Computed mutational analysis of an antibody Fv against an HU family DNA-binding protein

Target, HU family DNA-binding protein (possibly one domain of it): MAAVVTRDVLAKQLADRAEITMSAARDEVSWFFDTIASSLEKGDEVRIHGFGAFKTSQRAARIGRNPRTGEQVKVPARRVVRFSASTTLSSALKSSRGGRAKR
Starting antibody Fv, VH and VL: VH: QVHLVQSGSELKKPGASVKVSCKASGYVYNNDRIKWVRQAPGQGLEWMGWIDIEFGKPAYAQGFTGRFVFSLDTSVDTAFLEISSLKTEDTGIYYCATPVPEPSPGDSGERVYGMVWGRGTLVTVSS VL: QSVLTQPPSASGTPGQSVNISCSGSSSDNDDIEIYWYQQLPGTAPKLLIYRNDERSSGVPDRFSGSKSDTSASLAISGLRSEDEADYYCATLVSSIRMYLFGGGTKLTVL

This is the structural model for those sequences.
């Protein structure tokens, strides 16, 4: 059964590792992810070597259908965020249980 | 499992120096620090500070920035506390400690944090 | 160096419950986190309560921690003679990544 790792779970791990309070760790984790989000909002690519890259792309405009009336509707283009894992991360996922993360 | 083995007790005169050792064995998880704690006879515990194992950078609590020096010899996995110009008020037990994750042979999924302590080194300073 | 105040002693009889208080200052503006250590006579301290109310591994559930805005408490229910020890609260100071101990409470089991 897979666990859900949230910001608070990450903050607890940071707090334990760095020996800071949960409040301080939450602030640092929030700042970190807000910085990523802000960079993506500006259209920048966020590349984290050994982990992956976040970037925005355009989802093309298309013609859809109103399910209630059957009328065609225009679905406008929008920006979406994509994450692409690095080869390092992808390779670690292919290892079953014997893999060891380098530290 | 992590073990911290400290050097034996010391009897010193005022003005001398002492060097207490703290040898680590086993796995030292993600904290990478050795901490030092002092306890004077019949008194409470005092955190003295810590030393970063990776870079050997010490951090000292207020009141411990003078005659107290933390150091490492990574070739033998040993941290040291050196006290110079010993005073009688330096008499006490000196502990080293490090936080470690608890071993988990099962699949509980929950990390549990513990603290490993050395047995302490008694330093007696008397004339 | 102590911003945490503990009573110097506490006592109880076997089977009773006892609370040890720890009151402090919030001058560093972080949320205060309280840790509790047990020191049996002649031994190194042992962490009992982690981050206000989480038990460390192997600690019986008759030990519990709680915290309000300005104070914390270690509760020991079903008191036993082996609980006779010194108990210290400590707070984590994030800016220097160090703990500060309270003065300690000597618990006597009569």
């Amino acid at each position: 059964m897979a666990a859900v790792v949230t910001r608070d779970v990450l903050a607890k791990q940071l707090a334990d590792r760095a020996e800071i309070t949960m409040s301080a760790a939450r602030d640092e984790v929030s700042w970190f992810f807000d910085t990523i989000a802000s960079s993506l909002e500006k259209g920048d690519e966020v590349r984290i070597h050994g982990f992956g890259a976040f970037k925005t792309s355009q989802r093309a405009a298309r013609i859809g259908r109103n399910p209630r009336t059957g009328e065609q509707v225009k679905v406008p283009a929008r920006r979406v965020v994509r994450f692409s894992a690095s080869t390092t991360l992808s390779s670690a996922l292919k290892s079953s249980r014997g893999g060891r993360a380098k530290r | 499992q992590v073990h911290l083995v400290q050097s034996g007790s010391e009897l010193k005169k005022p003005g001398a120096s002492v060097k207490v050792s703290c040898k680590a064995s086993g796995y030292v998880y993600n904290n990478d620090r050795i901490k030092w704690v002092r306890q004077a006879p019949g008194q409470g515990l005092e955190w003295m500070g810590w030393i970063d194992i990776e870079f050997g950078k010490p951090a000292y609590a207020q009141g411990f920035t003078g005659r107290f020096v933390f150091s490492l010899d990574t070739s033998v996995d040993t941290a040291f506390l050196e006290i110079s110009s010993l005073k009688t008020e330096d008499t006490g037990i000196y502990y080293c400690a490090t936080p470690v994750p608890e071993p988990s042979p099962g699949d509980s999924g929950e990390r549990v944090y513990g603290m490993v302590w050395g047995r302490g080194t008694l330093v007696t300073v008397s004339s | 160096q102590s911003v945490l105040t503990q009573p110097p002693s506490a006592s109880g009889t076997p089977g009773q419950s006892v609370n040890i208080s720890c009151s402090g200052s919030s001058s560093d503006n972080d949320d205060i986190e309280i840790y509790w250590y047990q020191q049996l006579p002649g031994t190194a301290p042992k962490l009992l309560i982690y981050r206000n109310d989480e038990r460390s591994s192997g600690v019986p559930d008759r030990f519990s921690g709680s915290k309000s805005d300005t104070s914390a408490s270690l509760a020991i229910s079903g008191l036993r003679s082996e609980d006779e020890a010194d108990y210290y609260c400590a707070t984590l100071v994030s800016s220097i990544r160090m703990y500060l101990f309270g003065g300690g409470t000597k618990l006597t089991v009569l």

HU proteins are small bacterial proteins that bind DNA and help organise the chromosome. Residues were numbered sequentially along each chain, not by an antibody scheme. In the starting model, the Fv covered a target surface running from K12 to S23. VH R33 formed a salt bridge with target E19 and its side chain hydrogen-bonded to the backbone of R17; VH K35 also paired with E19. VL R51 and VL E54 formed salt bridges with D16 and K12, respectively. VL L92 and S94 covered I20 and T21, VL R97 lay on A18, and VL E33 and D31 met the stretch from T21 to S23.

The structures were modelled and every verdict on binding was computed from the modelled interface; nothing was measured. Each mutant was built on the baseline, the best design so far, and replaced it only if predicted to bind better.

1. The first mutant combined VH Y113K, VL L92Y and VL Y99H. In the baseline, VH Y113 packed against target D16, VL L92 covered E19, I20 and T21, and VL Y99 made slight contact with E19. VH Y113K/VL L92Y/VL Y99H vs. the baseline: predicted to be far weaker. The baseline was kept. No contacts could be assigned reliably to the new side chains. Replacing leucine with the more polar tyrosine may have suited I20 poorly, but the three mutations were not separated.

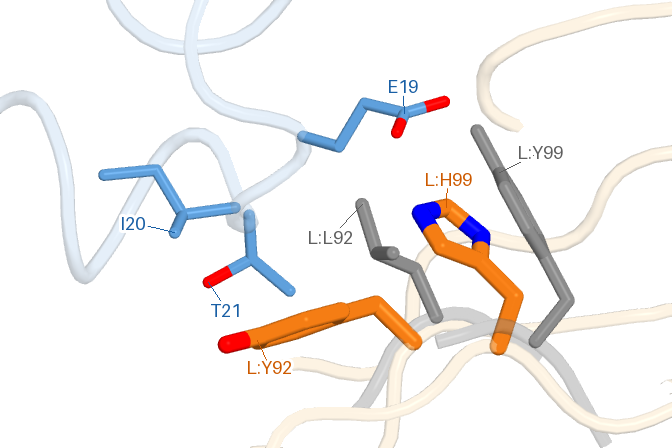
Close-up of VL L92Y and Y99H, laid onto the baseline pose, with target residues E19, I20 and T21; old side chains are gray, new ones orange and target residues blue. Only one of the repeated predictions is pictured each time, with dashes for its possible hydrogen bonds; the text counts only contacts that most of the models share.

2. The second mutant carried VH R33Y and VL Y50L. VH R33 held target E19 through a salt bridge and R17 through a side-chain hydrogen bond to its backbone, whereas VL Y50 only grazed K12 and D16. Binding by the VH R33Y/VL Y50L variant was predicted to trail that of the baseline, which stayed in place. The model gave no dependable position for either new residue. Tyrosine has no positive charge to pair with E19, a plausible reason for the loss, although VL Y50L may have contributed.

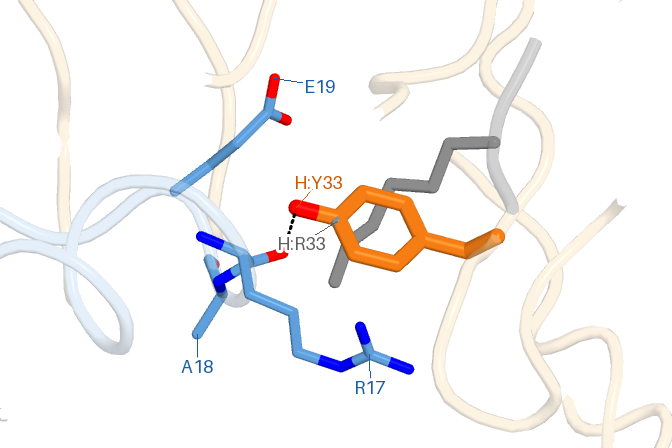
Close-up of VH R33Y with target residues R17, A18 and E19.

3. VL R97M was tested alone. The arginine packed on target A18 and its side chain hydrogen-bonded to the backbone of the same residue. VL R97M was predicted to render the binder far less potent than the baseline, and was not carried forward. The mutant's contacts were too uncertain to read. Methionine can offer bulk but not arginine's charge or hydrogen-bonding groups, so the loss of polar contact probably mattered.

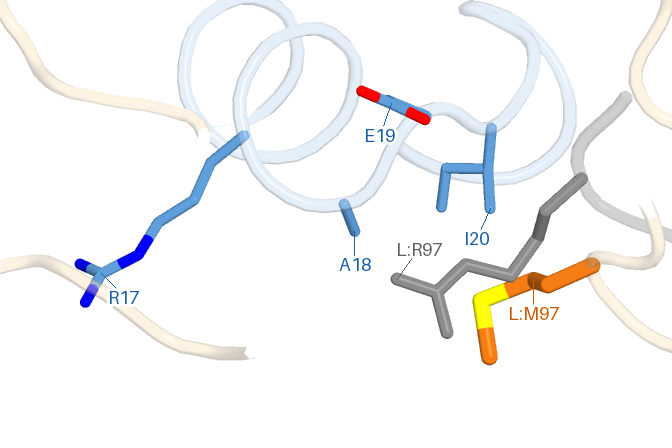
Close-up of VL R97M with target residues R17, A18, E19 and I20.

4. VL R51N was also a single mutation. VL R51 formed a salt bridge with target D16 and packed on M22. With VL R51N, the binder was predicted to grip the target far worse, so the baseline did not change. The modelled interface was not clear enough to place the asparagine. Asparagine is polar but uncharged and shorter than arginine; the likely cost was the ionic pairing with D16.

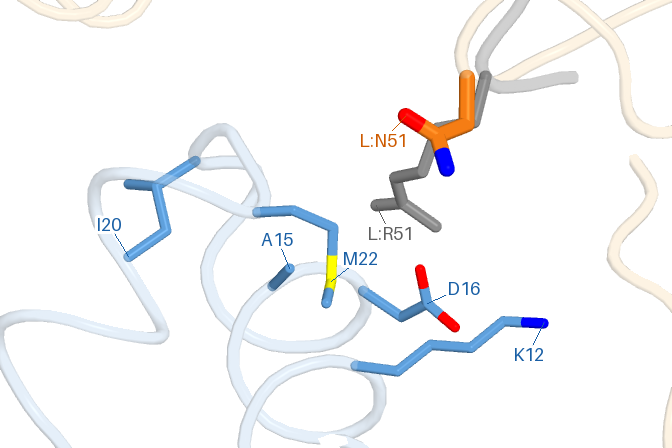
Close-up of VL R51N, laid onto the baseline pose, with target residues K12, A15, D16, I20 and M22.

5. This mutant joined VL R51N to VH R33M and VL D30Y. VH R33 contacted target E19 and the backbone of R17, VL R51 contacted D16 and M22, and VL D30 had no lasting contact. VH R33M/VL D30Y/VL R51N vs. the baseline: predicted to be far weaker. It was set aside. None of the three new side chains had a trustworthy set of contacts. Two positive charges facing acidic target residues were removed together, which may explain the result, but the contribution of each mutation, including VL D30Y, remained unresolved.

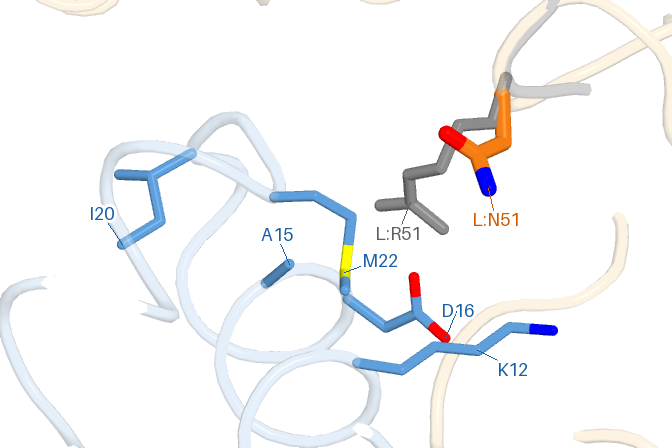
Close-up of VL R51N from the triple mutant, laid onto the baseline pose, with target residues K12, A15, D16, I20 and M22.

6. VL E33M replaced a glutamate that packed on target T21 and hydrogen-bonded through its side chain to the backbone of M22. Binding by the VL E33M variant was predicted to trail that of the baseline, and the baseline was retained. The methionine's contacts could not be assigned with confidence. Its side chain is similar in size but nonpolar, so it could not replace the hydrogen bond to M22, the probable source of the loss.

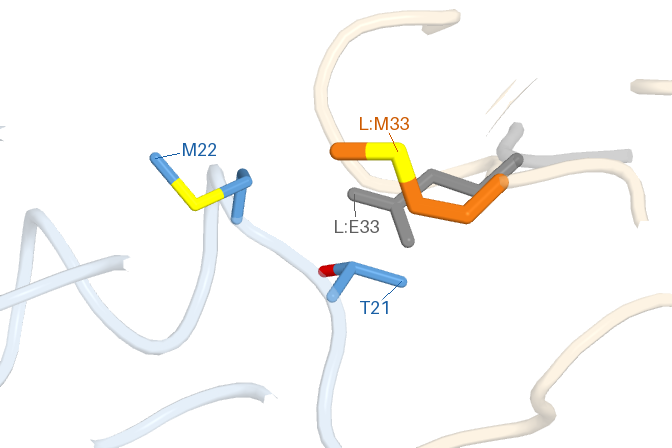
Close-up of VL E33M, laid onto the baseline pose, with target residues T21 and M22.

7. VH P99S, VL Y50I and VL L92H were introduced together. VH P99 made a marginal contact with target E19, VL Y50 lightly touched K12 and D16, and VL L92 packed over E19, I20 and T21. The VH P99S/VL Y50I/VL L92H mutant was predicted to be far less potent than the baseline at binding the target. It was not adopted. The model did not settle the new contacts. Histidine is more polar than leucine and may have been a poorer partner for I20, though the other two mutations could not be excluded as causes.

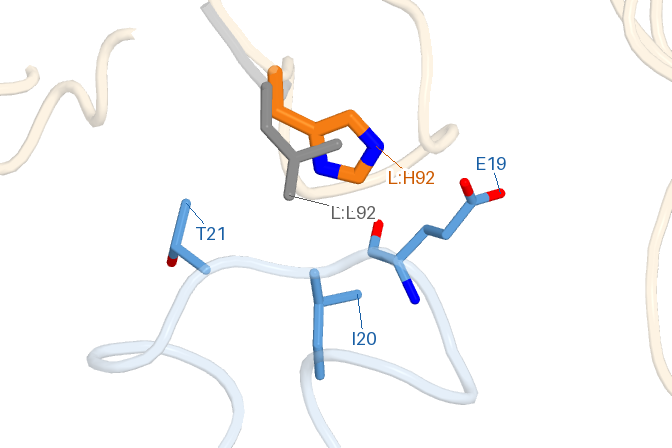
Close-up of VL L92H, laid onto the baseline pose, with target residues E19, I20 and T21.

8. VH P99K and VH E110L were paired. VH P99 had only a faint contact with target E19, and VH E110 had none that persisted. With VH P99K/E110L, the binder was predicted to grip the target better, and this mutant became the baseline. The K99 side chain hydrogen-bonded to the backbone of D16 and packed on E19, while L110 packed on Q13. The backbone of VH R111 also gained a hydrogen bond to Q13. In exchange, VH R33 lost its hydrogen bond to the backbone of R17, and VL R51 came near the like-charged K12. A lysine beside acidic E19 is a reasonable explanation for part of the gain, but the two mutations were not tested apart.

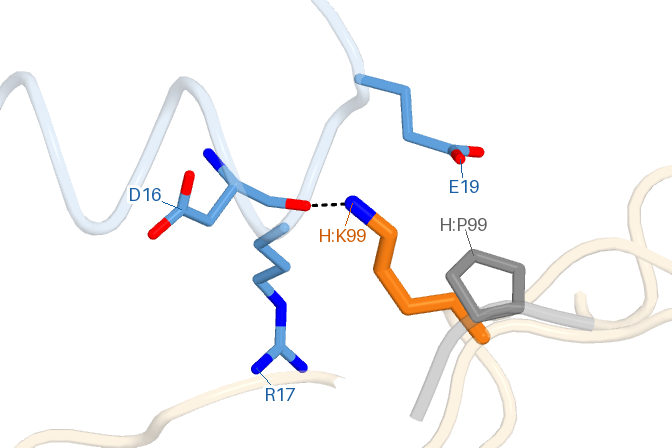
Close-up of VH P99K, with the old binder laid onto the new pose, and target residues D16, R17 and E19.

9. On the new baseline, VH R33G, VH R111A and VL E33D were combined. VH R33 formed a salt bridge with target E19, packed on it, and hydrogen-bonded through its side chain to the backbone of A18. The backbone of VH R111 bonded to Q13, and VL E33 retained its contacts with T21 and M22. VH R33G/VH R111A/VL E33D vs. the baseline: predicted to be far weaker. The baseline stood. The mutant's interface was not resolved well enough to list new contacts. Glycine has no side chain with which to pair with E19, a likely contributor, but no share can be assigned to any one mutation.

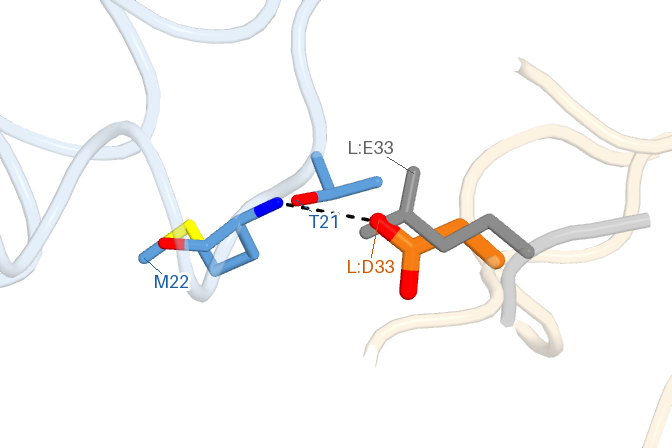
Close-up of VL E33D with target residues T21 and M22.

10. VH G109V, Y113F and G114N were made together. Neither glycine had a steady target contact, and VH Y113 only brushed target D16 and R17. Binding by the VH G109V/Y113F/G114N variant was predicted to surpass that of the baseline, which it replaced. F113 packed on D16 and E19, while V109 and N114 still lacked steady contacts. Elsewhere, VH E102 packed on R17 and formed a salt bridge with it, and the VL R51 side chain hydrogen-bonded to the backbone of A15. Three contacts were lost: the VH K99 bond to the backbone of D16, L110 packing on Q13, and the R111 backbone bond to Q13. The new opposite-charge pair may have helped offset these losses; the three mutations could not be ranked.

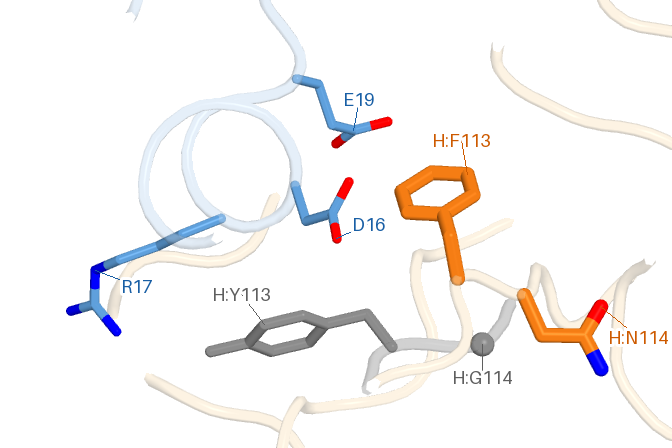
Close-up of VH Y113F and G114N with target residues D16, R17 and E19.

11. VH R33Y, VL Y50W and VL S94T were then combined. VH R33 formed a salt bridge with target E19, and VL Y50 lightly touched K12. VL S94 packed on I20 and bonded to both the side chain and backbone of T21. The VH R33Y/VL Y50W/VL S94T mutant was predicted to be far less potent than the baseline, and was not kept. Y33 made only slight contact with E19, W50 had no steady contact, and T94 lost the bond to the T21 backbone. VH E102 also released R17, and F113 no longer packed on E19. New contacts from VH K99, L110 and R111 did not offset the deficit. Loss of the charge pairing with E19 is one probable factor among several.

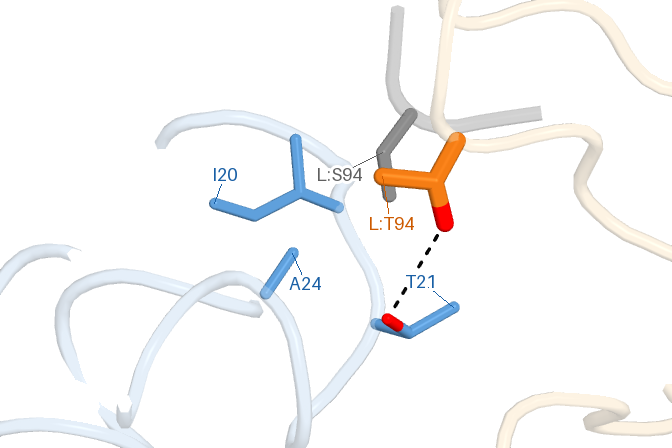
Close-up of VL S94T with target residues I20, T21 and A24.

12. VH R111N altered a residue with no steady target contact in the current baseline. With VH R111N, the binder was predicted to grip the target far worse, so the mutation was dropped. The asparagine could not be placed reliably. The contacts do not explain the size of this loss.

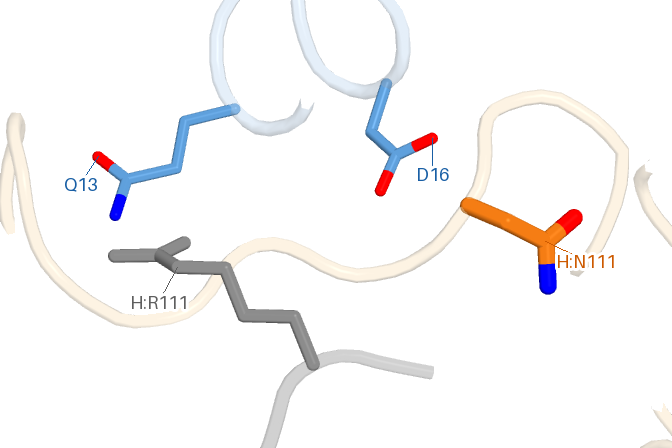
Close-up of VH R111N, laid onto the baseline pose, with target residues Q13 and D16.

13. VL L92R was tested alone, replacing the leucine that packed on target E19, I20 and T21. VL L92R vs. the baseline: predicted to be far weaker. The baseline was unchanged. No firm contacts emerged for the arginine. Although its charge is opposite to that of E19, it is a poor substitute for a nonpolar side chain beside I20, which may account for the loss.

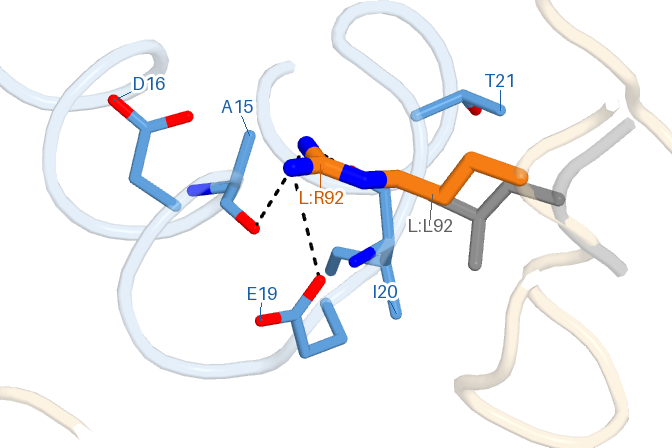
Close-up of VL L92R with target residues A15, D16, E19, I20 and T21.

14. VL R51V returned to a position now richer in contacts. The arginine formed a salt bridge with target D16, packed on A15, and hydrogen-bonded through its side chain to the backbones of A15 and I20, despite lying near like-charged K12. Binding by the VL R51V variant was predicted to trail far behind that of the baseline, which was retained. V51 had no steady contact, and the modelled pose shifted. VH R33 gained contacts with D16, R17 and E19, but VH K99 and E102 lost theirs with R17. Valine can neither pair with D16 nor form the side-chain hydrogen bonds, which probably outweighed the gains.

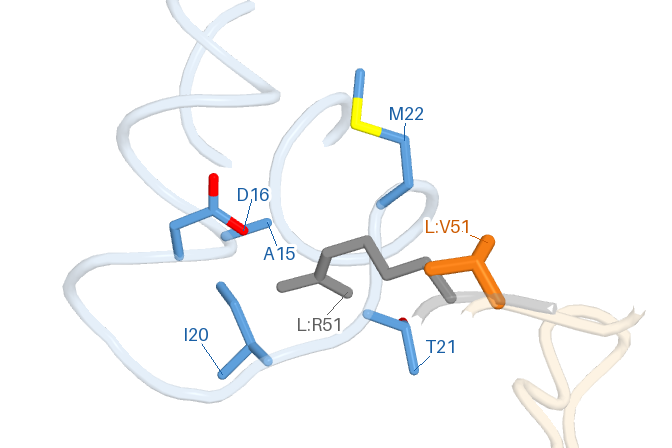
Close-up of VL R51V with target residues A15, D16, I20, T21 and M22.

15. VH P101L changed a proline with no steady target contact. The mutation was predicted to render the binder more potent than the baseline, and the mutant became the new baseline. L101 packed on target D16. The K99 side chain hydrogen-bonded to the backbone of R17, and V109 packed on V5 while its backbone bonded to Q13. K99 packing on R17 and both VH E102 contacts with R17, including the salt bridge, were lost. Because this mutation was made alone, the predicted gain belongs to it; the added nonpolar contact between V109 and V5 may be part of the reason.

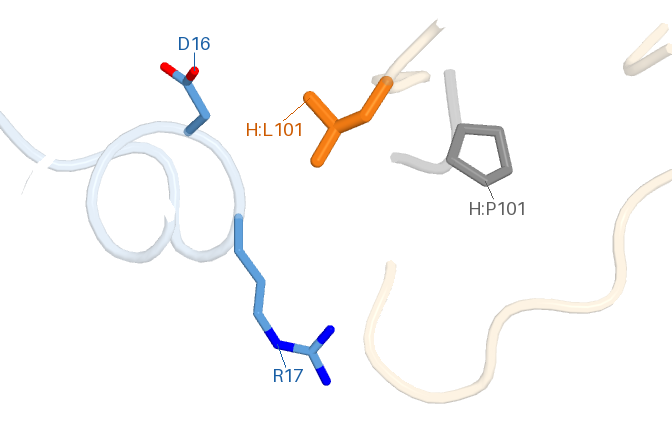
Close-up of VH P101L, with the old binder laid onto the new pose, and target residues D16 and R17.

16. VL E33N again addressed the glutamate that packed on target T21 and bonded to the backbone of M22. With VL E33N, the binder was predicted to grip the target worse, and the baseline was left as it was. N33 still packed on T21 but lost the bond to M22. VL R51 also lost its packing on A15 and its hydrogen bonds to the backbones of A15 and I20. VH L101 gained packing on R17, and L110 on V9 and Q13. The shorter, uncharged asparagine probably could not replace glutamate's polar contact.

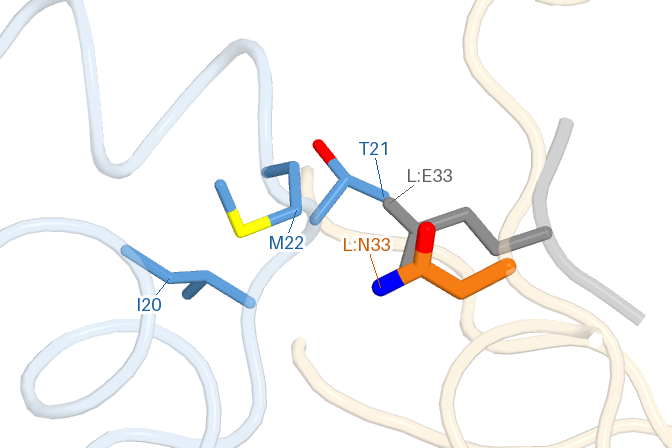
Close-up of VL E33N with target residues I20, T21 and M22.

The best design overall was therefore the VH P101L mutant, which carried VH P99K, P101L, G109V, E110L, Y113F and G114N with the starting VL unchanged. It was predicted to bind far better than the starting Fv, with moderate confidence in its modelled interface.

Best design, VH and VL: VH: QVHLVQSGSELKKPGASVKVSCKASGYVYNNDRIKWVRQAPGQGLEWMGWIDIEFGKPAYAQGFTGRFVFSLDTSVDTAFLEISSLKTEDTGIYYCATKVLEPSPGDSVLRVFNMVWGRGTLVTVSS VL: QSVLTQPPSASGTPGQSVNISCSGSSSDNDDIEIYWYQQLPGTAPKLLIYRNDERSSGVPDRFSGSKSDTSASLAISGLRSEDEADYYCATLVSSIRMYLFGGGTKLTVL

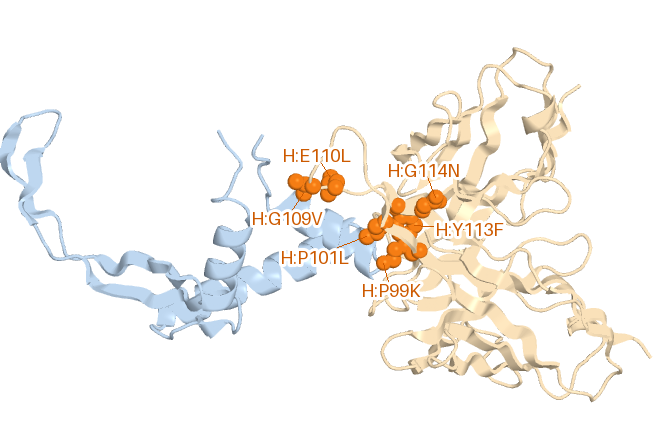
The whole final complex, with the target in pale blue, the binder in pale orange, and side chains that differ from the start shown as orange spheres.

The predictions favored a binder that matches the target's charges around a small nonpolar patch. On VL, position 51 called for arginine to engage D16: asparagine and valine each failed alone. Position 97 also favored arginine, beside A18, over methionine. Position 33 favored glutamate, which reaches the backbone of M22; methionine and asparagine were each worse, and aspartate was tried only in company. Position 92 favored leucine over I20, since arginine failed alone and tyrosine and histidine failed in combinations.

On VH, position 33 appeared to need arginine for E19, but every replacement there came with other mutations. Leucine at 101 was favored on its own evidence. Lysine at 99 with leucine at 110, and phenylalanine at 113 with valine at 109 and asparagine at 114, were supported only as groups. Arginine at 111 should be kept, although its contacts do not show why. Changes at VL Y50 appeared only in losing combinations, so its role is unresolved.

Overall, the predictions advise against removing positive charge facing D16 and E19, placing polar or charged side chains over I20, or giving up the side-chain hydrogen bond to the backbone of M22.